Designing an antibody against a glutaredoxin family protein

The site on this glutaredoxin family protein poses a mixed chemical problem. An acidic strand offers backbone hydrogen bonds, while a neighbouring loop presents a bulky tryptophan among charged residues. A binder has to cover nonpolar surface without stranding polar groups. All structures and binding effects described here come from computer prediction, with no laboratory measurement behind them.

Target: MVNAMASLTLYGRAWCHLCDDMRTALAPLLAEYGAQLEVIDIDADPSLEARYNDWVPVLVHEGVELCHYHLDEARVRAALAGHHATPPR

Starting antibody Fv: VH: QVQLVQSGAEVKKPGSSVKVSCKASGGTYSIRNLGWVRQAPGQGLEWVGSVKSIRGAANYARKFQGRVTITADKSSNIAYMELTSLRFEDTAVYYCARYLFRMIITDDDILFIRFDVWGQGTTVTVSS VL: QSALTQPPSASGSPGQSVTISCTGTYNDIGRYGSVSWYQQHAGKVPKLMIFEVNKRASGVPDRFSGSKSGNTASLTVSGLQAEDEADYYCSSAAGSSFHIVFGGGTKLTVL

Computed backbone of the complex, before any changes:
Amino acid sequence: MVNAMASLTLYGRAWCHLCDDMRTALAPLLAEYGAQLEVIDIDADPSLEARYNDWVPVLVHEGVELCHYHLDEARVRAALAGHHATPPR
Amino acid sequence: QVQLVQSGAEVKKPGSSVKVSCKASGGTYSIRNLGWVRQAPGQGLEWVGSVKSIRGAANYARKFQGRVTITADKSSNIAYMELTSLRFEDTAVYYCARYLFRMIITDDDILFIRFDVWGQGTTVTVSS
Amino acid sequence: QSALTQPPSASGSPGQSVTISCTGTYNDIGRYGSVSWYQQHAGKVPKLMIFEVNKRASGVPDRFSGSKSGNTASLTVSGLQAEDEADYYCSSAAGSSFHIVFGGGTKLTVL
């Protein structure tokens, strides 16, 4: 198989109930699509903190925000469904 | 640039309690990511616990479960570690430290964690 | 959770390389790859040197490097200098419960 695993990025932080809820809601979608999630602590980078402080959790795919605060399942499914490329040659 | 300033040294009797404070300054929400590590005289570093993990559960080392309570007050940016039923072996320097994390979630969770800012330490001496 | 095993001491002469090992279980080191290294000079607070096995913290010189093979992580200090004399601790996040474990420490002496 020639395409990389689909990857989502969750910008979050410790002690964040909404962040925990979004990760929990994502788990079955990640399993269904064989995708991975990278969780990034915005407090590790002042520029990320400045950008996302009031919006966490923010879910991003390929630089495009899919949702924040709460999971938008339809947007996530659309993003993950479009990721798989053509079969092996 | 986050700075962590801890409360002063304590001398306590066995069976009593101690409450150590750690004030964060120079950043927002840094008290969320505070952990506590102790070092007995001439010994290595030992994890005590944290307020919460990214998984939402209180994270106390099993050795301290039932004797330690770690809390934080976001409005003042002060975290607290309270250790009860003190024993002679609880004599140590108690550090607060900020942790930062990254996770990769697939079939298995991979957690990357580091303590990049440390308080000056609080010496707690338990003696009769 | 089990402690990580480090040699209690290591030594080298100025300019040499010294490697400090940190051995744990599969679940402490081999599986998760969450190893960090801390330097502590006598009477001082710990300082983060290496994280995520091989990433240097800000301001840490190139002569400090980290690696992992199986259940053993290693800190290598090349071009050894007098100020490298300190205690060195490895740490790992063990299991899904967010339990931090530290090694027992290695006293590095510069001869």
């Amino acid at each position: 198989m020639v395409n990389a695993m689909a990857s989502l990025t969750l910008y979050g932080r410790a002690w964040c109930h909404l962040c925990d809820d979004m990760r929990t809601a994502l788990a079955p979608l990640l399993a269904e699509y064989g995708a991975q999630l990278e969780v990034i602590d915005i407090d590790a980078d002042p520029s990320l903190e400045a950008r996302y402080n009031d919006w966490v959790p923010v879910l991003v795919h390929e630089g495009v925000e899919l949702c924040h605060y709460h999971l938008d399942e339809a947007r996530v499914r659309a993003a993950l469904a479009g990721h798989h490329a053509t079969p092996p040659r | 640039q986050v700075q962590l300033v801890q409360s002063g040294a304590e001398v306590k009797k066995p069976g009593s309690s101690v409450k150590v404070s750690c004030k964060a300054s120079g950043g927002t929400y840094s008290i969320r990511n505070l952990g506590w590590v102790r070092q007995a005289p001439g010994q290595g570093l030992e994890w005590v616990g944290s307020v919460k993990s990214i998984r939402g559960a209180a994270n106390y080392a099993r050795k301290f479960q039932g004797r330690v309570t770690i809390t934080a007050d976001k409005s003042s940016n002060i975290a607290y570690m309270e250790l009860t039923s003190l024993r002679f072996e609880d004599t140590a320097v108690y550090y607060c430290a900020r942790y930062l994390f990254r996770m990769i979630i697939t079939d298995d969770d991979i957690l990357f964690i580091r303590f990049d800012v440390w308080g000056q330490g609080t010496t707690v001496t338990v003696s009769s | 959770q089990s402690a990580l095993t480090q040699p209690p001491s290591a030594s080298g002469s100025p300019g040499q390389s010294v490697t400090i090992s940190c051995t744990g279980t599969y679940n402490d080191i081999g599986r998760y790859g969450s190893v960090s290294w801390y330097q502590q000079h006598a009477g001082k607070v710990p300082k983060l040197m290496i994280f995520e096995v091989n990433k240097r913290a800000s301001g840490v010189p190139d002569r400090f490097s980290g690696s992992k093979s199986g259940n053993t992580a290693s800190l290598t200090v090349s071009g050894l200098q007098a100020e490298d004399e300190a205690d060195y601790y490895c740490s790992s996040a063990a299991g899904s419960s967010f339990h931090i474990v530290f090694g027992g420490g290695t006293k590095l002496t510069v001869l």

Numbering is sequential along each chain. Binder residues are marked VH, since VL makes no contacts at the start, and unmarked residues belong to the target. Each step modifies the incumbent, the best design so far.

The first step changes VH Ile104 to His. The isoleucine, in CDR-H3, rests against target Glu38. The variant is predicted to bind far less avidly than the incumbent and is dropped. No reliable complex emerges, so we can only infer that a β-branched residue suits this strand-like stretch better than a polar ring.

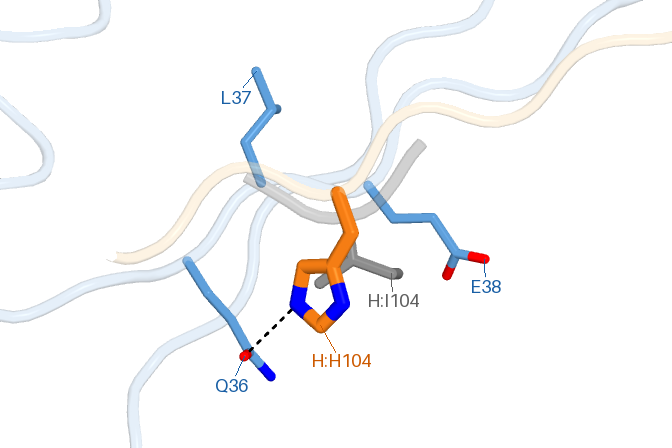
VH Ile104 to His near target Gln36, Leu37 and Glu38, with the old side chain gray, the new one orange and target residues blue. Dashes in these pictures mark polar contacts in a single prediction; some don't hold up in repeat predictions, and the text doesn't count them.

Next come VH Arg32 to Ile and VH Thr106 to Val. The CDR-H1 arginine lies against Trp15 and the like-charged Arg13, while the CDR-H3 threonine touches Gln36. Predicted affinity sinks below the incumbent's, and both changes are discarded. VH Ile32 contacts Trp15 and VH Val106 adds Met5, but VH Lys52 loses its packing on Trp15 and VH Ile104 leaves Glu38. Those losses may outweigh the relief of repulsion, though neither change can be blamed alone.

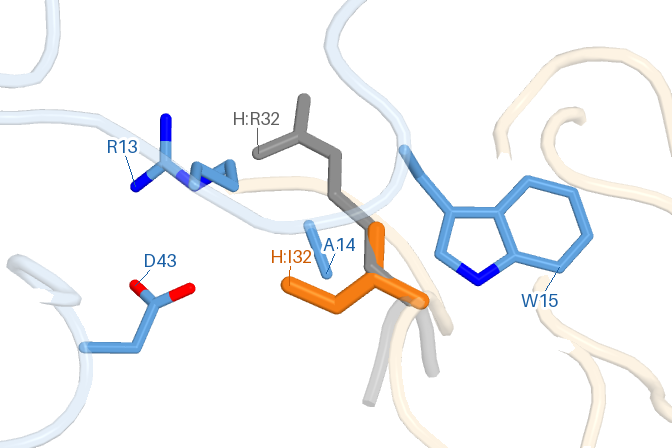
VH Arg32 to Ile, with target Arg13, Ala14, Trp15 and Asp43.

Now VH Asn33, which hydrogen-bonds to Asp41 from CDR-H1, changes to Pro. The predicted interaction becomes stronger, and this variant is the new incumbent. The proline packs against Ala14 and Trp15, VH Ile31 reaches Trp15, and VH Arg32 leaves Arg13 and Trp15 for a salt bridge with Asp41. Proline restricts the backbone and plausibly reshapes the loop, turning a repulsion into an attraction.

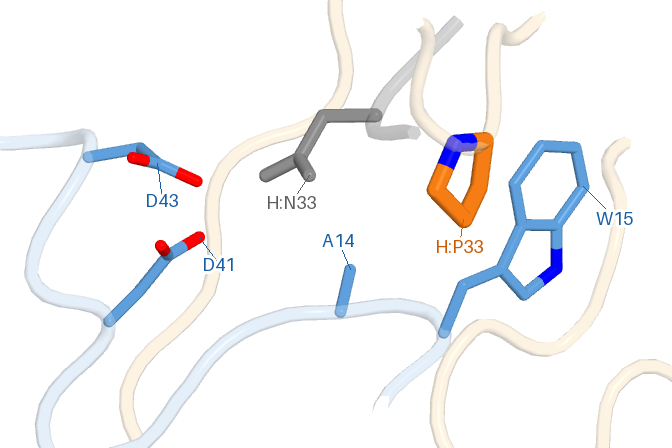
VH Asn33 to Pro, with target Ala14, Trp15, Asp41 and Asp43.

The following step changes VH Leu100 to Arg, where CDR-H3 covers Asp43 and Ala44. Computed affinity goes down sharply, so leucine stays. The arginine keeps that packing and hydrogen-bonds to the Asp43 backbone. However, VH Arg32 loses its salt bridge, and VH Phe101 loses its hold on Arg13 and its backbone bond to Asp41. A long cation here seems to disturb its neighbours, despite the acids nearby.

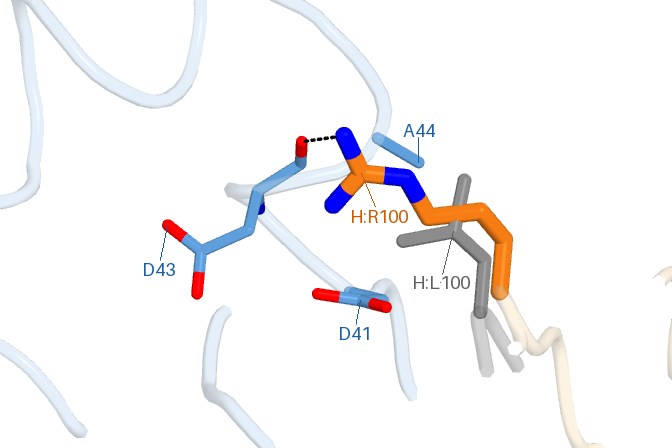
VH Leu100 to Arg, with target Asp41, Asp43 and Ala44.

Further along CDR-H3, VH Ile105 changes to Asn. The isoleucine packs on Arg23 and Leu37 and pairs with the Leu37 backbone. The variant is predicted to bind less avidly and is set aside. The backbone bond survives but the side-chain packing disappears, suggesting that nonpolar cover matters alongside strand pairing.

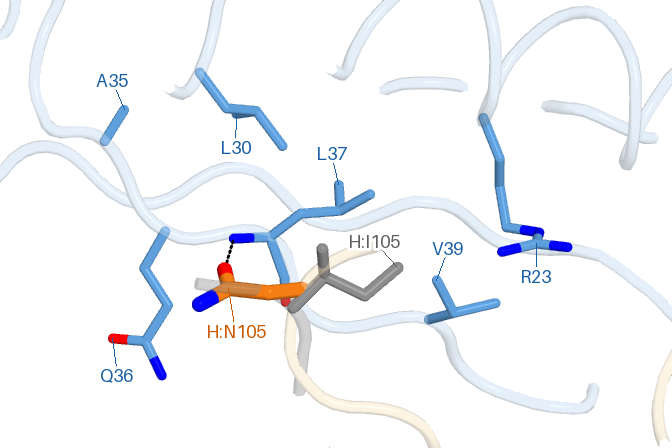
VH Ile105 to Asn, with target residues including Arg23, Leu30 and Leu37.

We then combine VH Leu100 to Phe, over Asp43 and Ala44, with VH Ile104 to Gln, beside Glu38. Modelled affinity falls far below the incumbent's, and neither is kept. The prediction yields no dependable binding arrangement. The result echoes the earlier polar replacement of VH Ile104, but the phenylalanine's share is unknown.

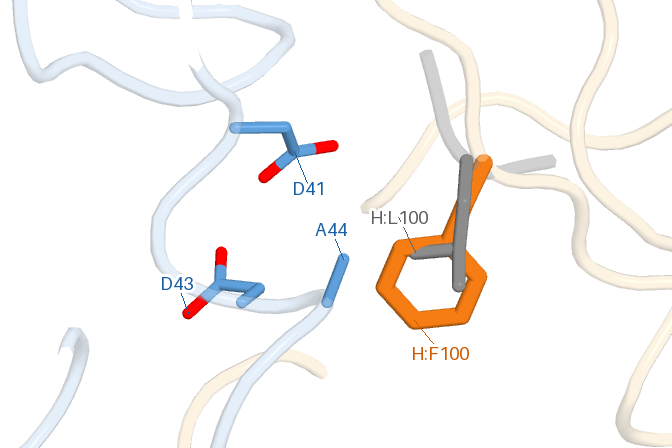
VH Leu100 to Phe, with target Asp41, Asp43 and Ala44.

Back in CDR-H1, VH Thr28, which only grazes Glu49 in the incumbent, changes to Lys. The modelled interaction is neither stronger nor weaker, and threonine remains. The lysine merely brushes Asn53 and forms no salt bridge, so this position appears peripheral.

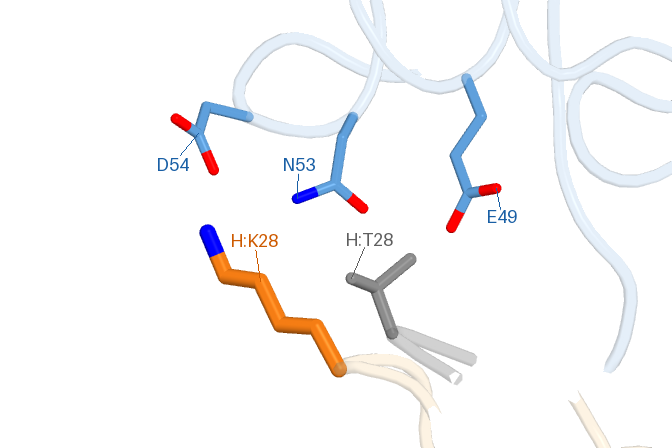
VH Thr28 to Lys, with target Glu49, Asn53 and Asp54.

In CDR-H2, VH Ser53 changes to Val. The serine touches Ala14, and its backbone hydrogen-bonds to that of Trp15. Predicted affinity goes up, and valine joins the incumbent. The contacts are the same and do not explain the gain. Valine may cover the alanine more fully or steady the backbone.

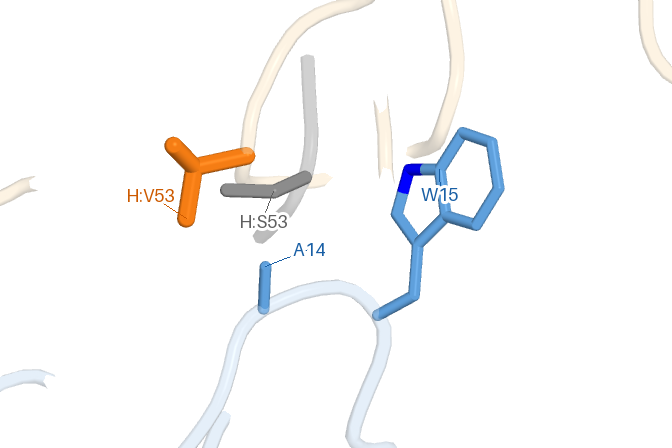
VH Ser53 to Val, with target Ala14 and Trp15.

The same loop now takes VH Ile54 to Ser and VH Arg55 to His. The isoleucine leans on Arg23, and the arginine scarcely reaches Asp20. This variant is predicted to bind more avidly and becomes the incumbent. VH Ser54 hydrogen-bonds to Asp20 and Arg23, while VH His55 packs on Trp15, Cys16 and His17 and hydrogen-bonds to the last. Shorter polar groups seem to fit where the target's loop meets a helix, but the credit belongs to the pair.

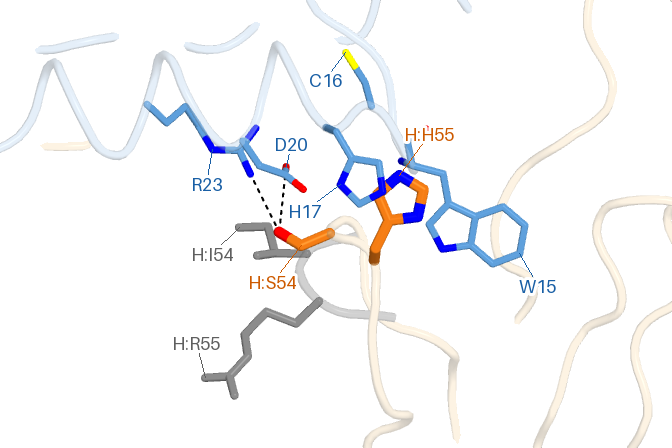
VH Ile54 to Ser and VH Arg55 to His, with target Trp15, Cys16, His17, Asp20 and Arg23.

Next, VH Lys52, whose contact is a backbone hydrogen bond to Trp15, changes to Gln. Computed affinity stays level, and lysine is retained. Glutamine preserves the bond, as we would expect when the main chain does the work.

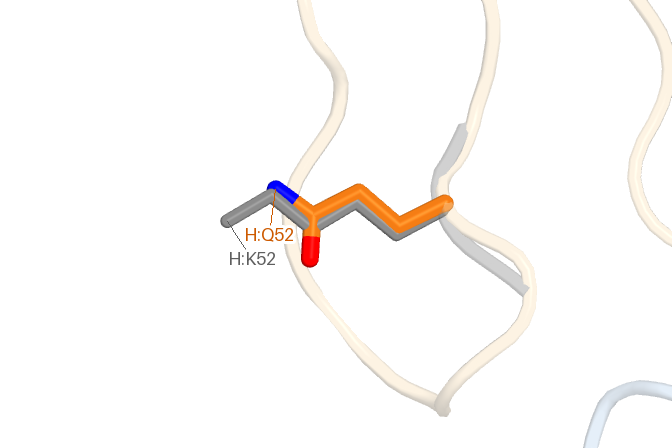
VH Lys52 to Gln, with no target residue near enough to be drawn.

We return to the residue covering Asp43 and Ala44 and change VH Leu100 to Asn. The predicted interaction is weaker, so the incumbent stands. Asparagine touches Ala44 but loses Asp43. Taken with the arginine variant, this suggests a preference for a medium-sized nonpolar side chain.

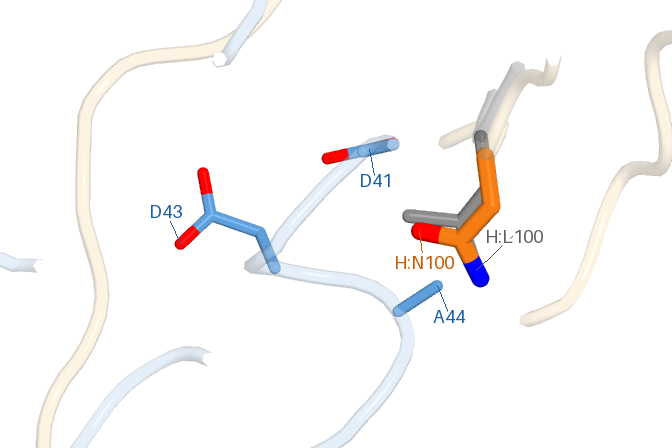
VH Leu100 to Asn, with target Asp41, Asp43 and Ala44.

Another step pairs VH Arg32 to His with VH Pro33 to Met. The arginine now forms salt bridges with Asp41 and Asp43, and the proline sits against Ala14 and Trp15. Expected affinity goes down steeply, and the pair is rejected. No trustworthy complex is found. Histidine is shorter and mostly neutral, and methionine lacks proline's constraint, so either could be responsible.

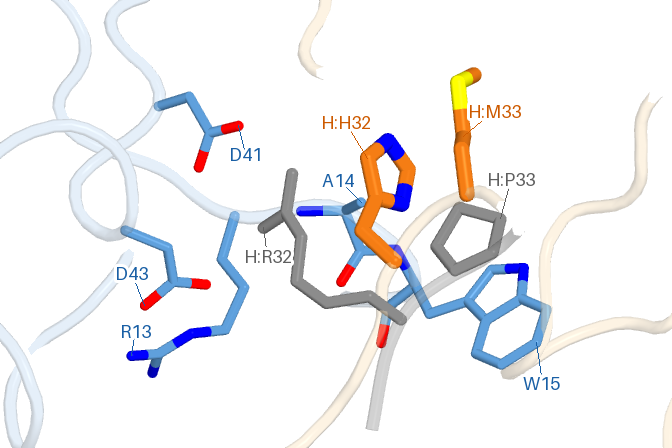
VH Arg32 to His and VH Pro33 to Met, laid onto the earlier design's pose, with target Ala14, Trp15, Asp41 and Asp43.

Now VH Thr28 to Ile accompanies VH Pro33 to Tyr. In this incumbent the threonine hydrogen-bonds to Glu49, and the proline still meets Ala14 and Trp15. The variant is expected to bind much less avidly and is not kept. Its placement on the target is uncertain. Since VH position 28 tolerated lysine, the bulky tyrosine is the likelier cause, though it is not tested alone.

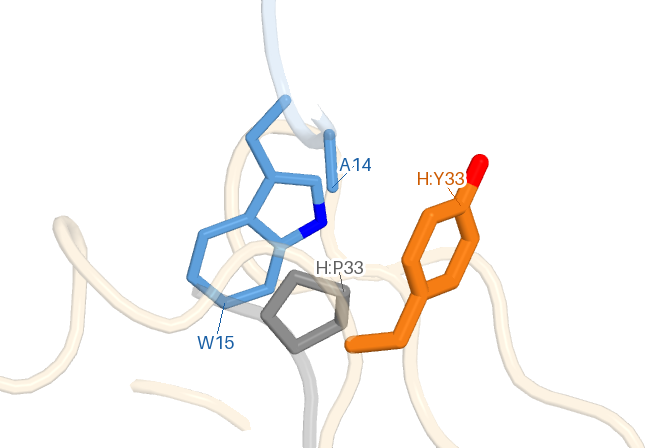
VH Pro33 to Tyr, laid onto the earlier design's pose, with target Ala14 and Trp15.

In CDR-H2, VH Ser54, hydrogen-bonded to Asp20 and Arg23, changes to Asn. Predicted affinity roughly matches the incumbent's, and serine stays. Asparagine makes only glancing contact with Trp15, Asp20 and Arg23. The serine's bonds therefore seem dispensable, perhaps because water competes for these partners.

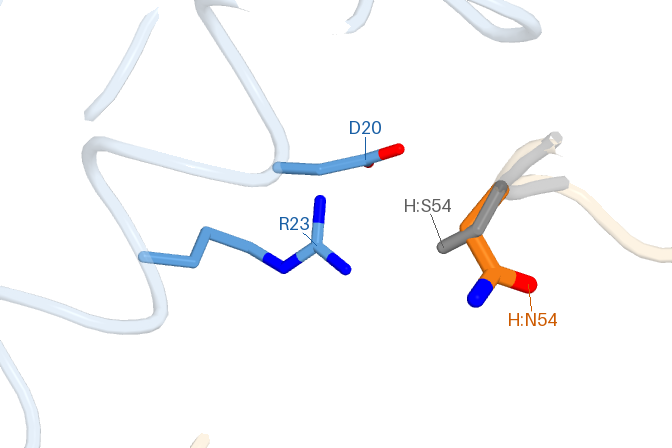
VH Ser54 to Asn, with target Asp20 and Arg23.

In CDR-H3, VH Arg102 changes to Gln. The arginine lies along Glu38 and forms a salt bridge with it. The modelled interaction becomes far weaker, and arginine is retained. The variant has no convincing bound position, which suggests that this charge pair helps anchor the loop on the strand.

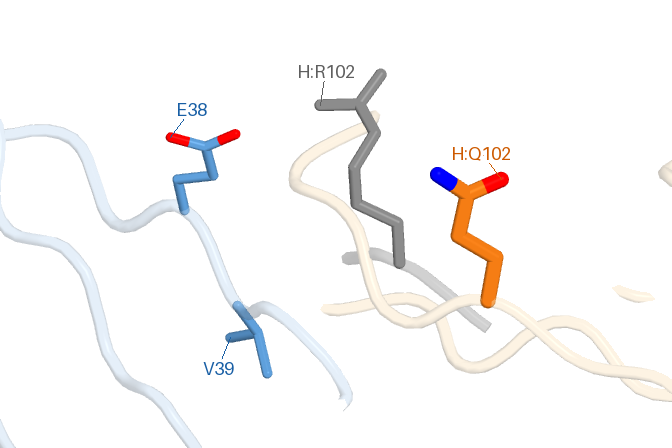
VH Arg102 to Gln, with target Glu38 and Val39.

The best design overall carries VH Asn33 to Pro, Ser53 to Val, Ile54 to Ser and Arg55 to His. It is predicted to bind far better than the starting antibody, with a confidently modelled interface.

Final design: VH: QVQLVQSGAEVKKPGSSVKVSCKASGGTYSIRPLGWVRQAPGQGLEWVGSVKVSHGAANYARKFQGRVTITADKSSNIAYMELTSLRFEDTAVYYCARYLFRMIITDDDILFIRFDVWGQGTTVTVSS VL: QSALTQPPSASGSPGQSVTISCTGTYNDIGRYGSVSWYQQHAGKVPKLMIFEVNKRASGVPDRFSGSKSGNTASLTVSGLQAEDEADYYCSSAAGSSFHIVFGGGTKLTVL

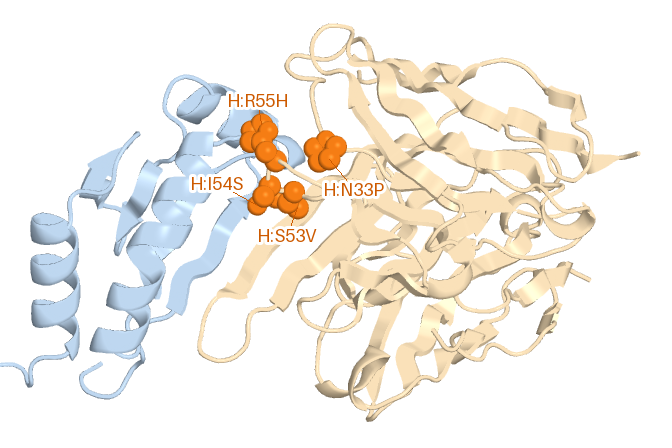
The whole final complex, with the target pale blue, the binder pale orange and side chains that differ from the start as orange spheres.

What does this target want? Along its strand, the predictions favor backbone bonds from VH Phe101, Met103 and Ile105 to Asp41, Val39 and Leu37. They also favor a positive charge at VH 102 facing Glu38, and aliphatic side chains at VH 100, 104 and 105. Around Ala14 and Trp15, they favor compact nonpolar residues, proline at VH 33 and valine at VH 53, with VH Arg32 directed toward Asp41 and Asp43. Near His17, Asp20 and Arg23, they favor a small polar residue at VH 54 together with histidine at VH 55. VH 28 and 52 appear more tolerant. The predictions argue against polar replacements for the aliphatic residues of CDR-H3, against neutralizing VH Arg102 and, less certainly, against bulky side chains at VH 33.